The target is an ArsR family transcriptional regulator from Burkholderiaceae.

Target sequence: MDYTPGISHLASLLADPGRAAMLWALMDGSARPAGELALIAGLSASSTSGHLARLSEGGLLVAETRGRNRYYRLAAPEIGVAIEALASASLASQPPRLRAVPVSRTAPPALRQARLL

Starting minibinder: MTEEERLERFRERSRRIMRGLSGLSEEEIREQAREWGVSEEEQRRYIARARERLEAGFERMEAKYEARLERARAA

This is the structural model for those sequences.
Amino acid sequence: MDYTPGISHLASLLADPGRAAMLWALMDGSARPAGELALIAGLSASSTSGHLARLSEGGLLVAETRGRNRYYRLAAPEIGVAIEALASASLASQPPRLRAVPVSRTAPPALRQARLL
Amino acid sequence: MTEEERLERFRERSRRIMRGLSGLSEEEIREQAREWGVSEEEQRRYIARARERLEAGFERMEAKYEARLERARAA
């Protein structure tokens, strides 16, 4: 399956609160730019770039280039169903942390471009 | 989990994310602006726009949950 990694790999991708917050924000099927996802996750630009790369490589997100902007969305509607199912099974789950304390970083050029929408 | 519980969980998590965007400190906004190479005023406008788009998306999802709940009650 080109976009659905094994369950162990999928679970590891979802364990991070920042990645979980980004996925939650995409459940409506919308595409969002990297800068917005960074803001939603409370993460630095560099951390967000790494997370988006891992989520895309893991088959959970696809990147779409529209003009000068890069957007991310869930790779398939089934991914949203899986996220909801995992959230339902984890009744005592803590919500994703809405912000992280970032280590000072310089934003990658691609992420700076993404803010242009 | 019932459809009603799914809707309430979605609302709770969505509210937490929205509160985080609304509660950013001046220090946090300044640091974000620095990382992205924009003024603090530009960063505030970006946050406001991002918040509006996110809220609209959450409202769309709530409508989907509400429709599912109504269908479950009709069955």

Every structure and outcome here was predicted by a model, and none was measured in a binding experiment.

## Trial 1: R16K and R53D

Together, R16K and R53D were strongly disfavored by the calculation relative to the starting design, the initial reference. The binder's Arg53, in helix 3, had formed a salt bridge with target Glu36, while Arg16 in helix 1 only grazed target Pro95 and Leu98. The variant could not be placed reliably. Putting an acid opposite Glu36 is the likelier cause, though neither edit was tested alone.

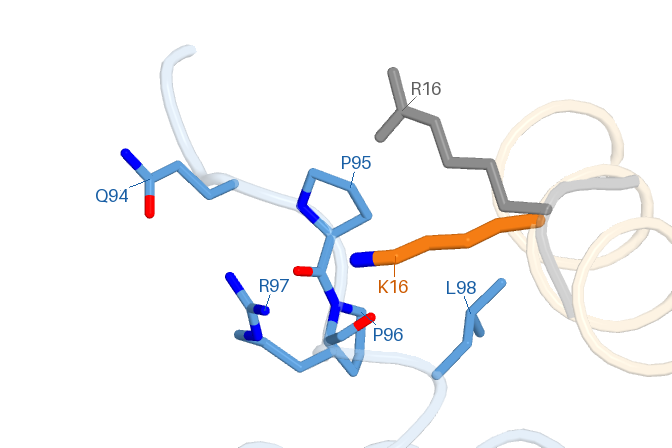
R16K overlaid on the earlier pose near target Pro95 and Leu98, with the old side chain gray, the new one orange and target residues blue. In every panel, a dashed line is a polar contact in that particular model; the discussion ignores those that don't recur across predictions.

## Trial 2: R16M and A50N

With R16M and A50N, the modelled interface deteriorated sharply, and no clear binding mode emerged. The binder's Ala50 had rested against target Glu36 from helix 3. A larger, polar asparagine may not fit there, although a contribution from R16M cannot be excluded.

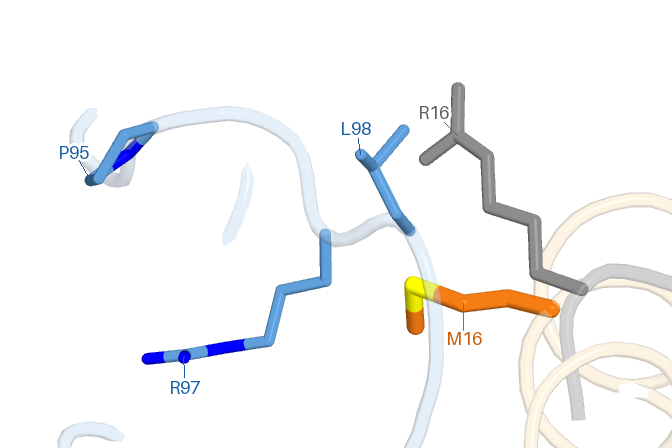
R16M with target Pro95, Arg97 and Leu98.

## Trial 3: M1I and Q32S

A variant carrying M1I and Q32S was predicted to bind more weakly. The binder's terminal Met1 had lain against target Ser88 and Leu91, whereas the shorter, branched isoleucine only brushed Ser88. In helix 2, serine gave up Gln32's faint contact with target Leu39. The binder shifted and found hydrogen bonds to target Ala87 and Arg32, apparently without making up the loss.

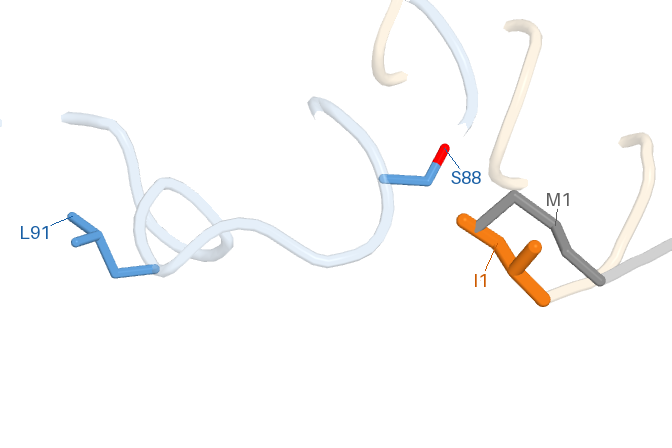
M1I beside target Ser88 and Leu91.

## Trial 4: L21R and A50P

The pair L21R and A50P was predicted to be severely damaging, leaving the binder's placement uncertain. Its Leu21, in helix 1, had made a hydrophobic contact with target Leu39, a poor partner for charged arginine. Proline at position 50 could also distort helix 3 where it met target Glu36. Either edit might account for the result.

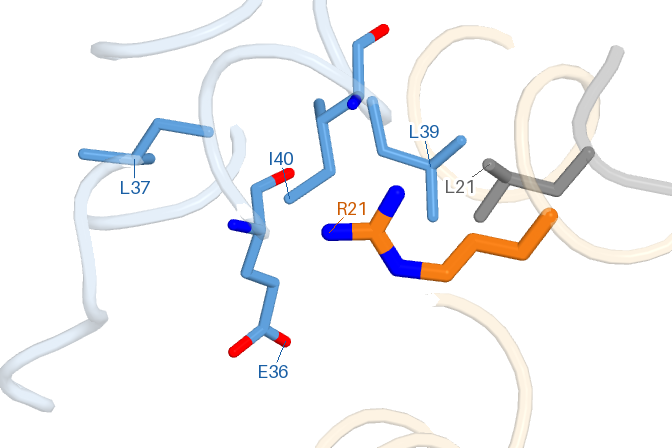
L21R overlaid on the earlier pose, with target Glu36, Leu39 and Ile40.

## Trial 5: F58W

The single edit F58W was disfavored by the calculation. Phe58, in the binder's helix 3, had leaned on target Trp24, but its replacement kept no consistent contact and the binder moved. Both side chains are aromatic, so the larger ring system was probably the difficulty.

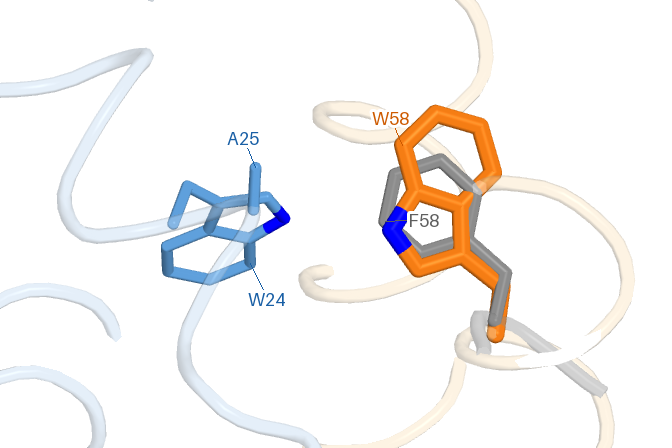
F58W next to target Trp24 and Ala25.

## Trial 6: R13E and L24Y

With R13E and L24Y, the modelled interface improved, and this design became the reference. In helix 1, the binder's Glu13 lay against target Trp24 as arginine had. Its loop residue Tyr24, like the leucine before it, only skimmed target Leu39. Binder Leu21 gained a hydrophobic contact with target Ile40, which may have helped, but the contacts do not reveal which edit mattered.

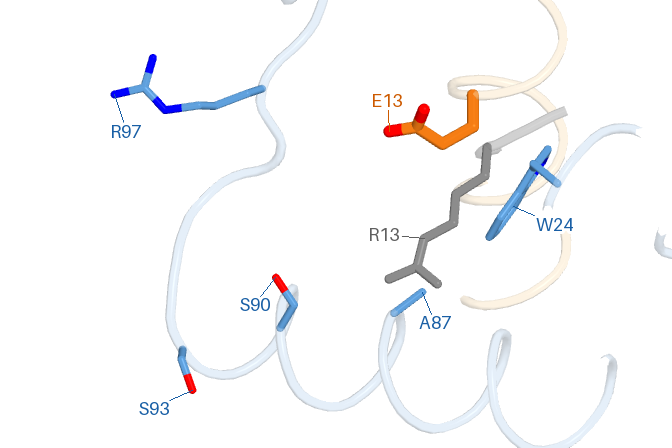
R13E with target Trp24, Ala87 and Arg97.

## Trial 7: F10D

On its own, F10D was predicted to weaken binding greatly. The binder's Phe10, in helix 1, had sat against target Trp24. Aspartate still reached that ring, but brought a negative charge close to target Glu84. The binder shifted, and its Trp36 lost touch with target Ala38. Charge repulsion and the loss of aromatic surface plausibly both contributed.

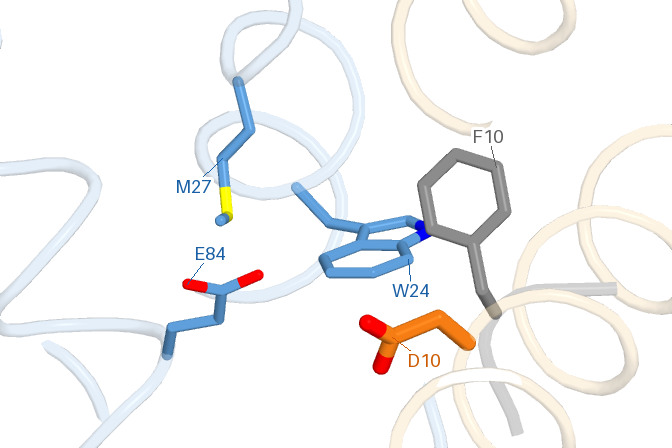
F10D among target Trp24, Met27 and Glu84.

## Trial 8: F10W

At the same position, F10W was predicted to be tolerated, with too little change to replace the reference. Tryptophan kept the contact with target Trp24 and extended to Met27. As the binder moved, its Tyr24 settled against target Leu39 and hydrogen-bonded to that residue's backbone, while its Trp36 left target Ala38. Position 10 thus seems to accept a larger aromatic than position 58 does.

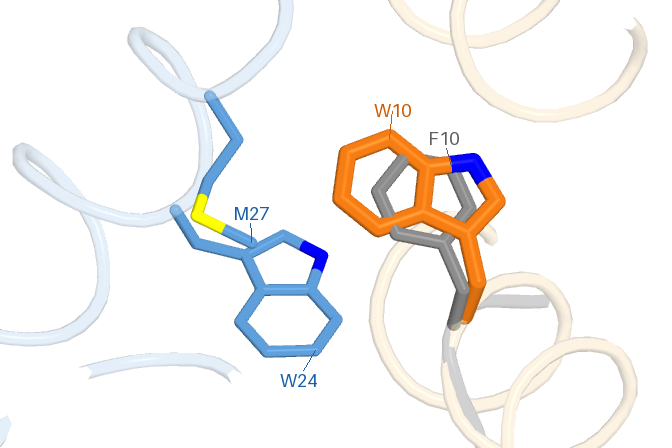
F10W near target Trp24 and Met27, with the old binder overlaid on the new pose.

## Trial 9: G20V and Q32M

Combining G20V with Q32M was heavily disfavored by the calculation, which found no dependable arrangement of the complex. The binder's Gly20, in helix 1, had made no lasting contact, and its Gln32 had only just reached target Leu39. Such marginal contacts do not explain so large an effect.

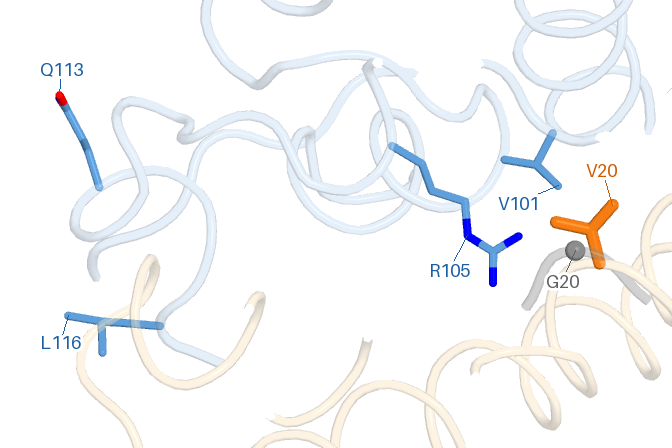
G20V with target Val101, Arg105, Gln113 and Leu116.

## Trial 10: R19L and M61H

After R19L and M61H, the modelled interface deteriorated. Binder position 19, in helix 1, had no stable contact either way. In helix 3, Met61 had spanned target Met27 and Asp28; histidine retained Met27 and hydrogen-bonded to target Glu84 instead. The binder shifted, engaging target Leu39 through Tyr24 but losing helix 2 packing against target Ala38, Ser44 and Ala45. The new hydrogen bonds apparently did not repay that loss.

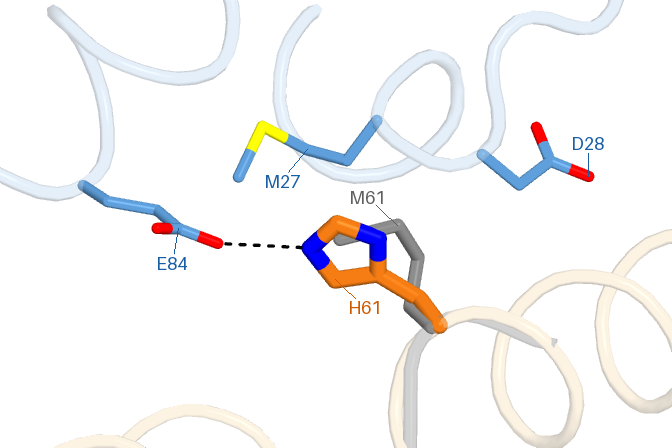
M61H near target Met27, Asp28 and Glu84, with the old binder overlaid on the new pose.

## Trial 11: R19A and Y24W

The edits R19A and Y24W were predicted to be damaging. Binder position 19 again stayed out of the interface, while the new loop tryptophan made only glancing contacts with target Leu39, Gly42 and Arg99 through Val101. In the altered pose, binder Arg9 hydrogen-bonded to the backbone of target Ala87. Binder Glu35 left target Ser44 and Ala45 for Ser104 and Arg105, giving up a backbone hydrogen bond that may have anchored helix 2.

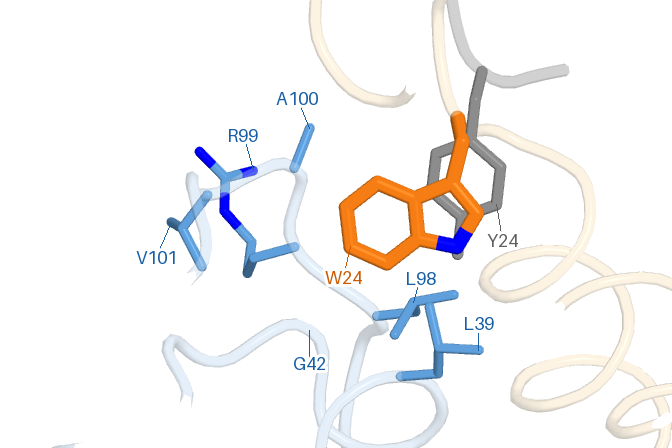
Y24W near target Leu39, Gly42 and Arg99 through Val101, with the old binder overlaid on the new pose.

## Trial 12: R9V

R9V left predicted binding about the same, so the reference stood. In helix 1, the binder's Arg9 had contacted target Leu91, and compact, nonpolar valine nestled against Ala87 and Ser88 as well. The pose adjusted, with binder Ser14 hydrogen-bonding to target Trp24, and binder Tyr24 meeting target Leu39 through packing and a backbone hydrogen bond. Lost contacts, from binder Leu21 to target Ile40 and binder Trp36 to target Ala38, may have offset these gains.

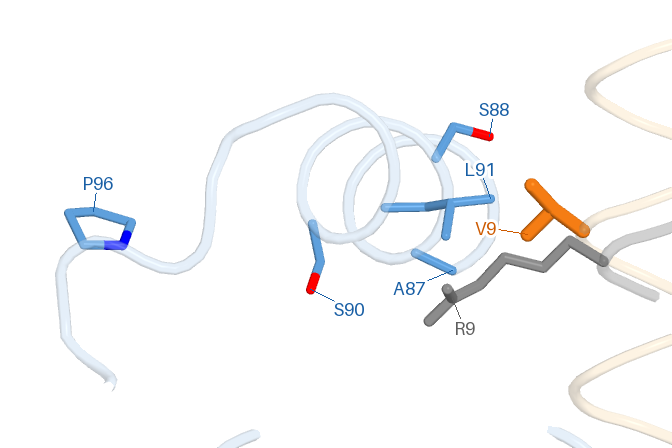
R9V beside target Ala87, Ser88 and Leu91.

## Trial 13: R9V and S25T

When R9V came with S25T, the design was predicted to bind more tightly, and both edits entered the reference. The contacts gained and lost matched those for R9V alone. That comparison points to S25T as the difference, at least alongside Val9. Yet neither serine nor threonine at this binder loop position held a target contact, so the contacts leave the benefit unexplained.

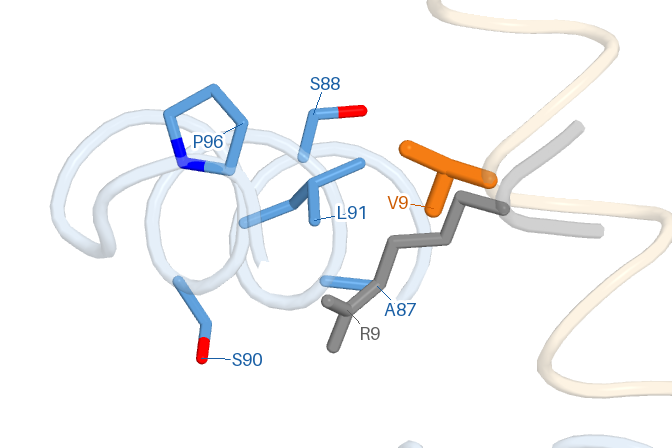
R9V with target Ala87, Ser88, Leu91 and Pro96.

## Trial 14: E35R and A50Q

E35R together with A50Q was predicted to be highly damaging, and the binder had no well-defined position. Its Glu35 had fitted against target Ser44 and Ala45, hydrogen-bonding to the latter's backbone. An arginine side chain cannot accept a hydrogen bond as glutamate does. Glutamine at binder position 50 may also have crowded target Glu36, as suspected for asparagine.

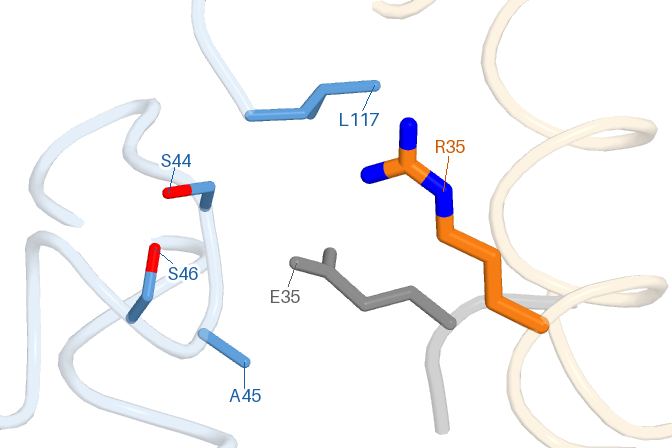
E35R overlaid on the earlier pose, with target Ser44, Ala45 and Ser46.

## Trial 15: Q32I and E55A

With Q32I and E55A, the design was predicted to bind far more weakly. Isoleucine lost Gln32's light touch on target Leu39, while binder position 55, in helix 3, had no regular contact before or after. The binder moved, and its Leu21 regained target Ile40. However, its Tyr24 lost the hydrogen bond to Leu39 and its Trp36 parted from target Gly35, suggesting a poorer seating of the loop and helix 2.

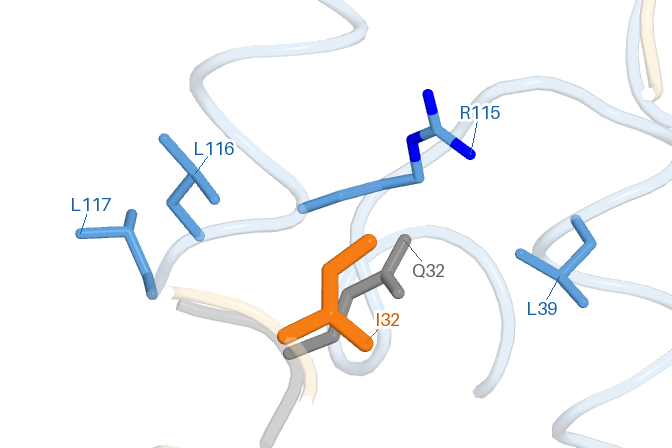
Q32I with target Leu39, Arg115, Leu116 and Leu117.

## Trial 16: L21I

The edit L21I was predicted to be advantageous and was carried into the reference. Like leucine, the binder's Ile21 pressed against target Leu39, preserving the hydrophobic contact with a different branching pattern. Elsewhere, binder Arg60 no longer sat close to target Arg32. A better local fit or relief of that charge repulsion could explain the gain.

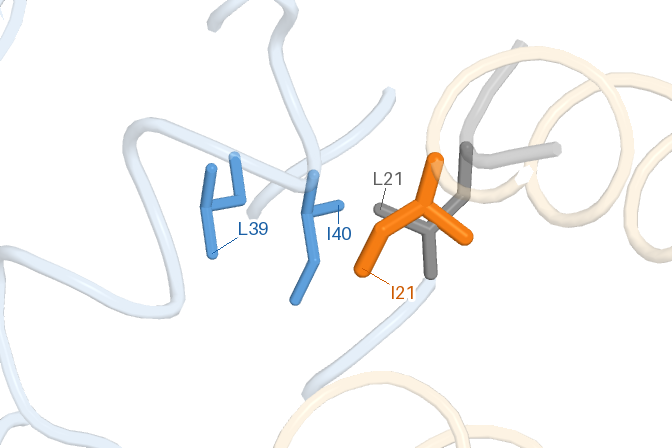
L21I next to target Leu39 and Ile40.

## Trial 17: G20V and E55A

Paired with each other, G20V and E55A were essentially neutral in the calculation and were not kept. In a shifted pose, binder Val20 brushed target Leu39, Ile40 and Gly42, while Ala55 stayed out of contact. This casts suspicion on their earlier partners, Q32M and Q32I, although those trials began from different references.

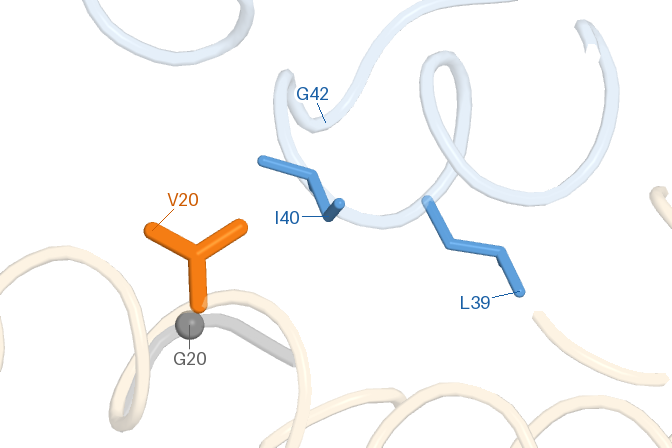
G20V beside target Leu39, Ile40 and Gly42.

## What the predictions favor

The best design came from trial 16 and carried R9V, R13E, L21I, L24Y and S25T. It was strongly favored over the start by the calculation, and its interface was predicted with confidence.

Final minibinder: MTEEERLEVFREESRRIMRGISGYTEEEIREQAREWGVSEEEQRRYIARARERLEAGFERMEAKYEARLERARAA

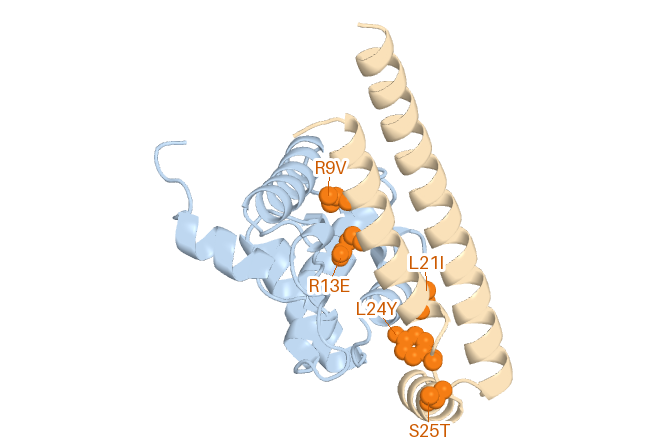
The whole final complex, with the target pale blue, the binder pale orange and side chains that differ from the start as orange spheres.

The predictions favor hydrophobic cover around target Trp24 and Leu39. Binder Phe10, Ile17 and Phe58 surrounded Trp24, supported by Glu13 and a hydrogen bond from Ser14. Position 10 accepted either phenylalanine or tryptophan, whereas position 58 preferred phenylalanine. Target Leu39 was met by binder Ile21, Tyr24, Tyr46 and Ile47, with isoleucine preferred to leucine at 21. Binder Met1, Val9, Leu54 and Met61 extended the nonpolar surface.

Around these patches, the models favor complementary polar groups. Binder Arg53 paired with target Glu36, Arg60 with target Asp28, and Arg6 and Arg68 with target Glu84, which also hydrogen-bonded to binder Tyr65. Binder Glu35 supplied an acceptor for the backbone of target Ala45.

The clearest things to avoid in the binder are an acid at position 10 and tryptophan at 58. Less directly, the predictions argue for keeping a small Ala50, a polar Gln32 and the charges at 35 and 53: every replacement there was disfavored, but each came with a second edit.